# Designing a minibinder for a BLUF domain-containing protein

The target is a BLUF domain-containing protein, or possibly one domain of it. The site combines a helical surface with a strand and neighbouring loops.

Target sequence: MNVRLCYASQRNEKNEDLLQDLRDILTEARDFNDLNQICGVLYYADNAFFQCLEGEREVVERLFEKITNDERHHNVKWLCTYSIEQNSFQRWSMKYVQRNTNIESFFLKMGESTFNPIRLDEQNLKAFINELVIAEQTKINTVKKVGMVNRGVKPF

Starting design, a 64-residue minibinder: SEEKERELAKLRGVRAEYEALIAAFKAELRASSSSRERKRLERRIEDLKGDVNLVEDQYDEVAQ

Structure prediction before any mutation:
Amino acid sequence: MNVRLCYASQRNEKNEDLLQDLRDILTEARDFNDLNQICGVLYYADNAFFQCLEGEREVVERLFEKITNDERHHNVKWLCTYSIEQNSFQRWSMKYVQRNTNIESFFLKMGESTFNPIRLDEQNLKAFINELVIAEQTKINTVKKVGMVNRGVKPF
Amino acid sequence: SEEKERELAKLRGVRAEYEALIAAFKAELRASSSSRERKRLERRIEDLKGDVNLVEDQYDEVAQ
Repeated sequence: MNVRLCYASQRNEKNEDLLQDLRDILTEARDFNDLNQICGVLYYADNAFFQCLEGEREVVERLFEKITNDERHHNVKWLCTYSIEQNSFQRWSMKYVQRNTNIESFFLKMGESTFNPIRLDEQNLKAFINELVIAEQTKINTVKKVGMVNRGVKPF
Repeated sequence: SEEKERELAKLRGVRAEYEALIAAFKAELRASSSSRERKRLERRIEDLKGDVNLVEDQYDEVAQ
């Protein structure tokens, strides 16, 4: 029986290289997840992480224990663990979800001015997971503020 | 500024690394006949697409 375990955490602000931290976190998670039939999702904004892990309960719970000891996170807060009939993130070892206005709006509607996953509760957590499930991975960004035209083409 | 342009160039290099890995795994996928290996490669490719998106997030942050 598979479970979904969700948690929030904060990035250790003393690390200077955010890109390298995210690359290391994702690589390590994916290596472990591949070997252990786990899949998941990660969203990062405003120095905070939300992560979800899907797999067998004992394996997922052991992974979470390891994560609570990871130096790149602090203030790790378990949010929920519950049984699932099927995985939502099966296509990924760890889905990285780009920053997007739907997720920002989700938290604004909760009265949060920034991404604040520790404020997720039983009523809104599952709706938030659905936002992560349907999030599009390759939407074109736009530099409209400085006279740039709409960038249907990536800048690089 | 020179510092800004140096960082953007670094990010373009990192993106190119991920794109090269994706291309290599796609070639390996086309050559694979094992159902298990094909699934593994598909997951690696999807994960790496996320890494490109991560670099794009950082690129946009610097480019502002």

All structures and binding outcomes here are computed, and none is measured. Edits always name binder residues, and each round is made from, and compared with, the best design so far.

## Helix 2 and its neighbours

Problem 1. E46 forms a salt bridge with target R91. D47 forms one with target R30 and hydrogen-bonds to target S93 and M94, while L54 rests on target L19, L22 and Y96. What does E46→D/D47→Q/L54→V do?

Solution. Predicted binding is far weaker. No reliable pose emerges, so the loss cannot be traced to one edit.

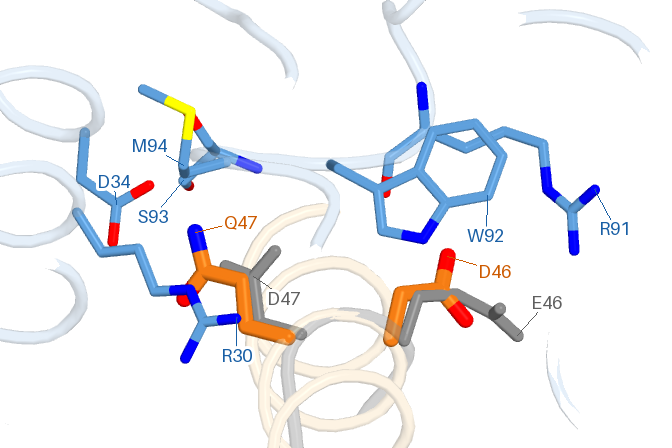
D47→Q and E46→D, overlaid on the earlier pose near target R30, R91 and S93, with old side chains gray, new ones orange and target residues blue. Each close-up shows one of several predicted models, with close polar atoms joined by dashes; the discussion ignores those that don't recur across predictions.

Problem 2. R15 touches target F156, R43 binds target D34, I38, W92 and S93, and N53 meets target Q98 and Q137. How does R15→L/R43→P/N53→M fare?

Solution. It ranks lower. M53 lies against target Y96 and Q98, but L15 and P43 make no lasting contact. The pose shifts and D47 loses backbone hydrogen bonds. Proline may also distort helix 2.

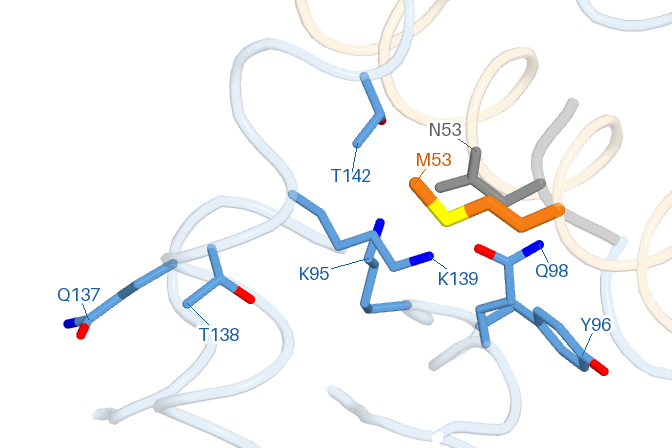
N53→M near target Y96, Q98 and Q137.

## Facing target R23

Problem 3. Y18 hydrogen-bonds to target R23. What follows from Y18→W?

Solution. The edit is predicted to be damaging. W18 leans on that arginine without the hydrogen bond, probably because tryptophan lacks an acceptor like tyrosine's hydroxyl.

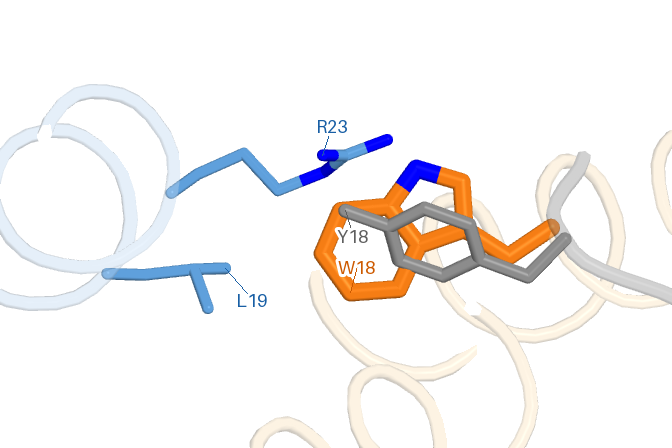
Y18→W beside target L19 and R23.

Problem 4. E17 and Y18 both bind target R23, and Y59 touches target F156. What about E17→D/Y18→W/Y59→H?

Solution. This ranks far lower. D17 keeps the salt bridge, but W18 again lacks the hydrogen bond, H59 loses contact and the pose moves. The drop exceeds that of Y18→W alone, suggesting that at least one other edit adds to it.

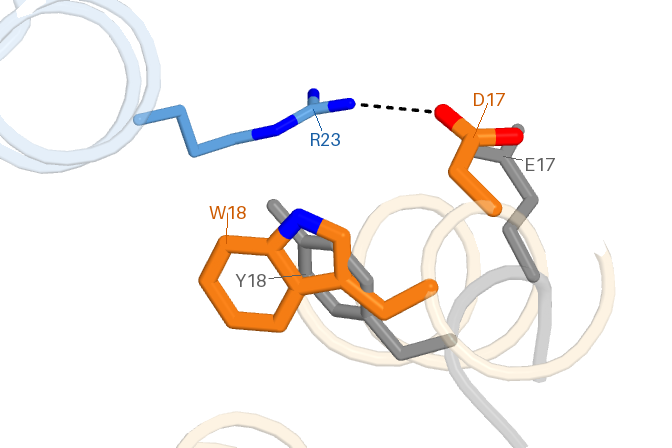
Y18→W and E17→D beside target R23.

## Along the target's helices and strand

Problem 5. L54 sits against target L19, L22 and Y96, E56 hydrogen-bonds to target Q98, and D60 has no stable partner. How does L54→F/E56→R/D60→L compare?

Solution. It is expected to reduce affinity. F54 also reaches target L18, R56 trades the hydrogen bond for contact with target F156, and L60 stays unengaged. The extra packing may not repay the lost bond and acidic charges.

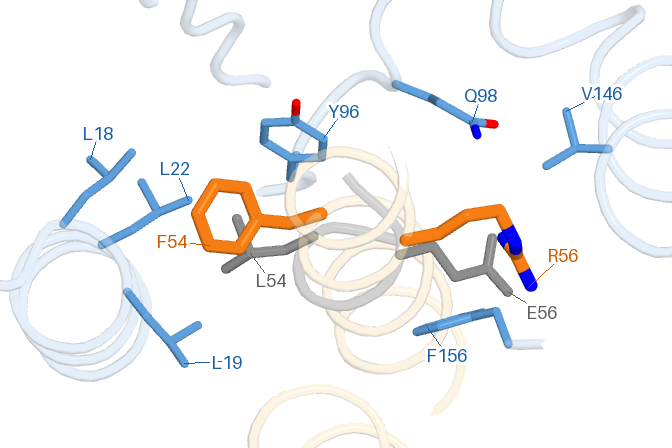
L54→F and E56→R near target L19, Y96, Q98 and F156.

Problem 6. D47 and D51 both pair with target R30, and Y59 contacts target F156. What does D47→Y/D51→Y/Y59→F bring?

Solution. The variant ranks far lower and has no dependable pose. Replacing the arginine's acidic partners with bulky rings is a plausible cause.

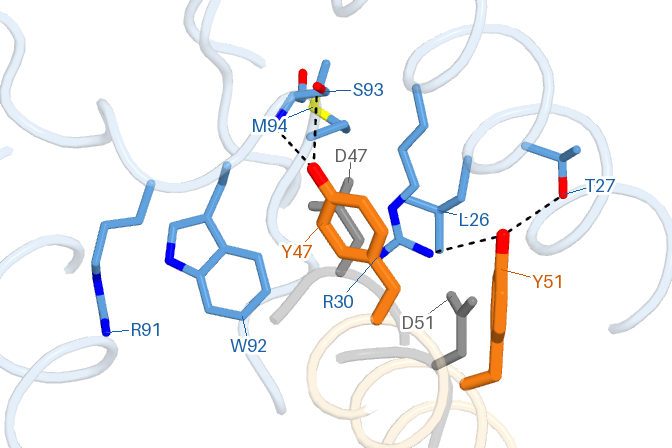
D47→Y and D51→Y near target R30, W92 and S93.

Problem 7. D47 links target R30 to the backbone of target S93 and M94. What happens with D47→L alone?

Solution. The design is predicted to bind far more weakly. L47 touches target R30, W92 and K95, but the salt bridge and hydrogen bonds vanish, and R43 loses its bond to target S93. Leucine resembles aspartate in shape, so the carboxylate is probably what matters.

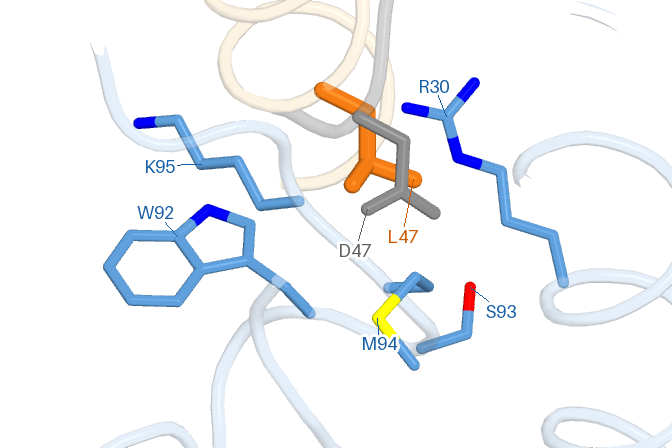
D47→L among target R30, W92, S93 and M94.

Problem 8. L54 covers target L19, L22 and Y96, E56 bonds to target Q98, and Q58 touches target L19. What comes of L54→P/E56→H/Q58→G?

Solution. The set is predicted to be severely damaging, and the pose is uncertain. Proline and glycine both tend to destabilize helices, so helix 2 itself may suffer.

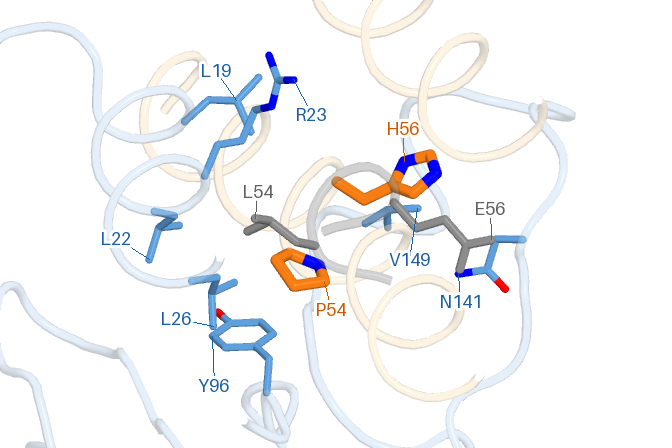
L54→P and E56→H near target L19, L22 and Y96.

Problem 9. R15 contacts target F156, Y18 target R23, and Q58 target L19. Where does R15→V/Y18→E/Q58→W rank?

Solution. It ranks lower. E18 gains a salt bridge to target R23 and W58 spans target L18 and L19, but V15 loses contact and the pose changes. These contacts do not single out a cause.

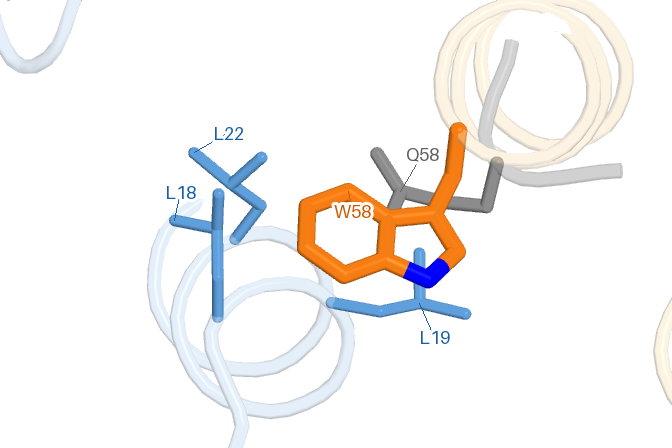
Q58→W beside target L18, L19 and L22.

Problem 10. Q58 lies against target L19. What does Q58→V do?

Solution. The edit is predicted to be advantageous and is carried forward. V58 touches the same leucine, so no new contact explains the gain. A compact nonpolar side chain may simply suit this hydrophobic patch better than an amide.

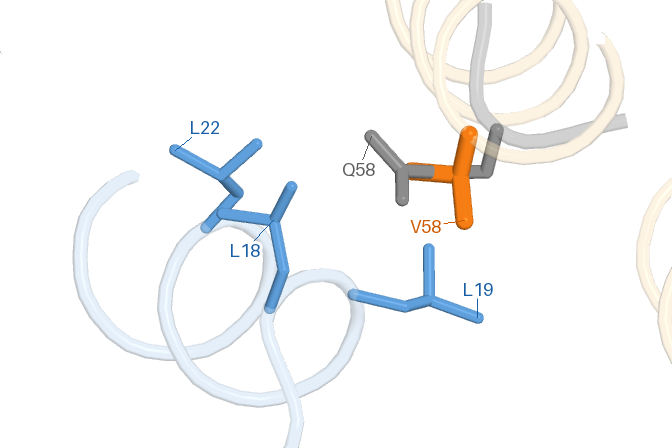
Q58→V beside target L18, L19 and L22.

## The target's loops and the flanks of the site

Problem 11. E46 pairs with target R91, D47 binds target R30, S93 and M94, and D60 grazes target P155. How does E46→D/D47→M/D60→R fare?

Solution. Predicted binding is much weaker. D46 keeps its salt bridge and R60 brushes target Q98 and R99. M47 only rests on target R30, and R43 loses its hydrogen bonds. As in round 7, the missing carboxylate at 47 is the likeliest cause.

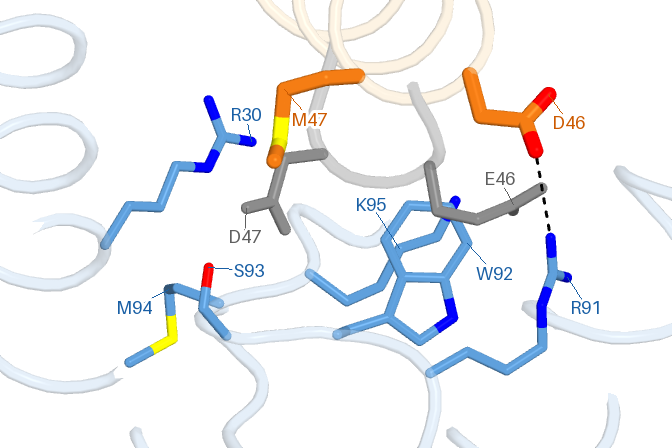
D47→M and E46→D near target R30, R91 and S93.

Problem 12. R15 rests on target F156. What is the effect of R15→H?

Solution. It is predicted to be tolerated, ranking about the same, and is not kept. H15 preserves the contact, suggesting that arginine's charge is dispensable here.

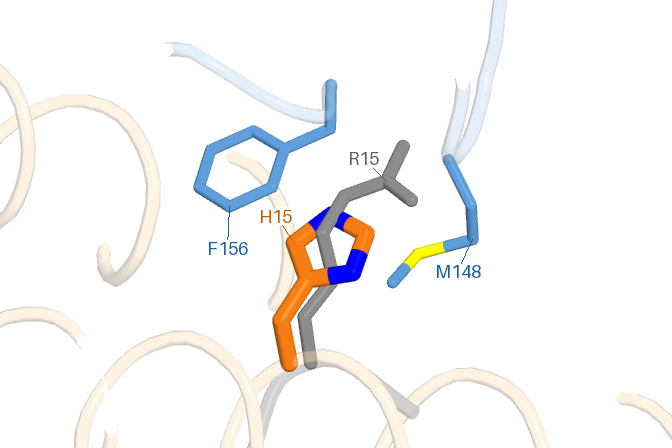
R15→H near target M148 and F156.

Problem 13. R43 binds target D34, I38, W92 and S93, E46 meets target R91 and W92, and D57 hydrogen-bonds to target Y96 and R99. What about R43→I/E46→G/D57→M?

Solution. The trio is expected to reduce affinity. I43 lies along target R91 to S93, G46 scarcely reaches the target, and M57 turns to target L18 and Y44. All three give up polar bonds, which the new packing apparently cannot replace.

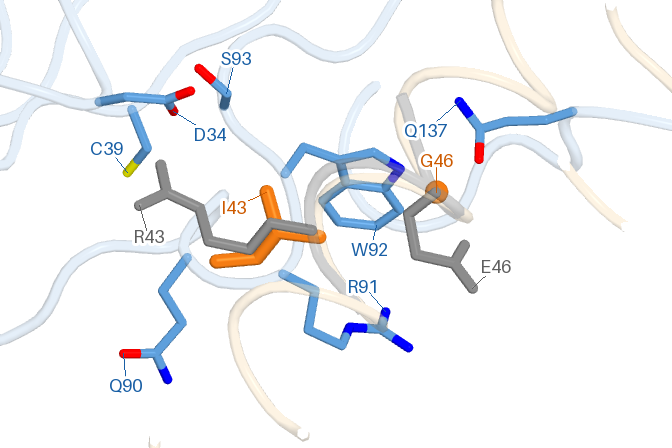
R43→I and E46→G near target D34, R91, W92 and S93.

Problem 14. G13 has no consistent contact with the target. Does G13→A matter?

Solution. Predicted binding is essentially unchanged, and G13 stays. Alanine usually favors a helix, but it makes no lasting contact either.

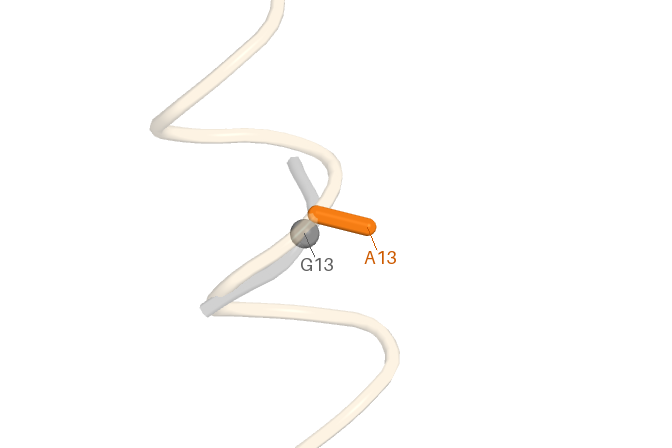
G13→A, with no target residue close enough to draw.

Problem 15. R15 touches target F156, while R43 and E46 form salt bridges with target D34 and R91, respectively. What does R15→F/R43→I/E46→V yield?

Solution. It ranks far lower. I43 and V46 touch target W92 without the salt bridges, and F15 disengages. The pose shifts, parting L54 from target L19 and Y59 from target F156. As in round 13, lost polar anchors may be responsible.

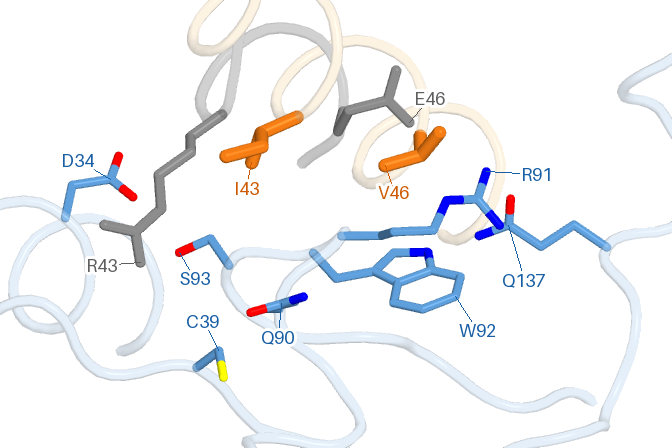
R43→I and E46→V near target D34, R91 and W92.

Problem 16. K10 has no steady partner, V14 skims target R23, and R15 contacts target F156. How does K10→R/V14→F/R15→H compare?

Solution. It is expected to enhance affinity, and all three edits are kept. R10 forms a salt bridge with target D17, F14 settles against target L19 and R23, and H15 stays on target F156. Since R15→H alone changed little, the gain probably involves R10, F14 or both.

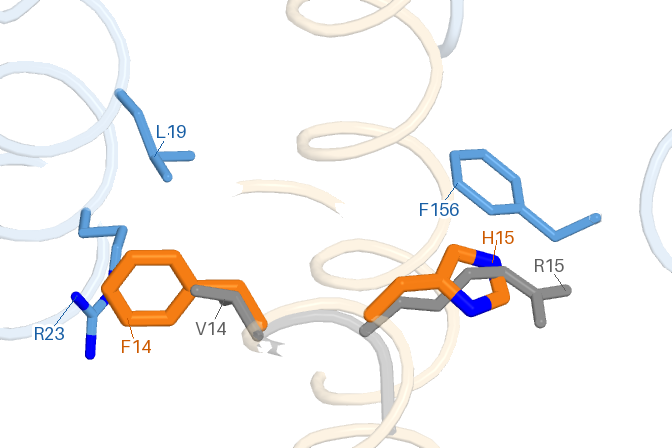
V14→F and R15→H near target L19, R23 and F156.

## The whole interface

The best design overall carries K10→R/V14→F/R15→H/Q58→V. It ranks far higher than the start, and its predicted interface is confident.

Final sequence: SEEKERELARLRGFHAEYEALIAAFKAELRASSSSRERKRLERRIEDLKGDVNLVEDVYDEVAQ

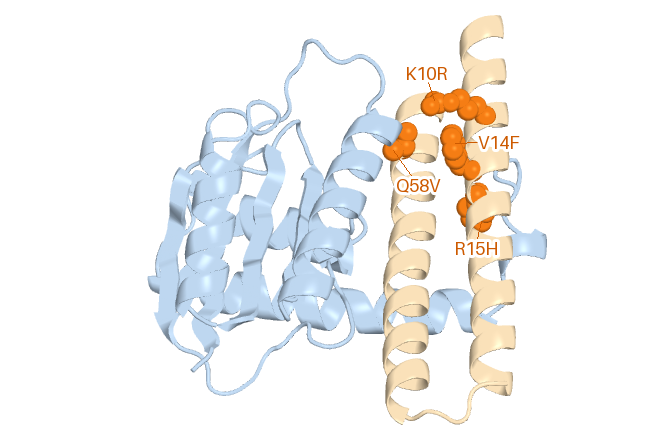
The final complex, with the target pale blue, the binder pale orange and side chains that differ from the start as orange spheres.

## What this target wants

The predictions favor an acidic anchor at binder position 47, where aspartate joins target R30 to the S93 and M94 backbone. Every replacement tried ranks far lower, though only leucine is tested alone. Around it, they favor keeping R43, E46 and D51, with E56 and D57 hydrogen-bonding near target Y96 to R99. That support is less direct, because these positions change only in groups.

Against target L19 and L22, the predictions favor nonpolar side chains: leucine at 54 and compact valine at 58. On helix 1, they favor tyrosine at 18, hydrogen-bonded to target R23, and the combination of arginine at 10 and phenylalanine at 14. Either arginine or histidine at 15 can meet target F156, as does Y59 on helix 2.

They weigh against trading the polar anchors for hydrophobic side chains, placing tryptophan at 18, and introducing proline or glycine into helix 2.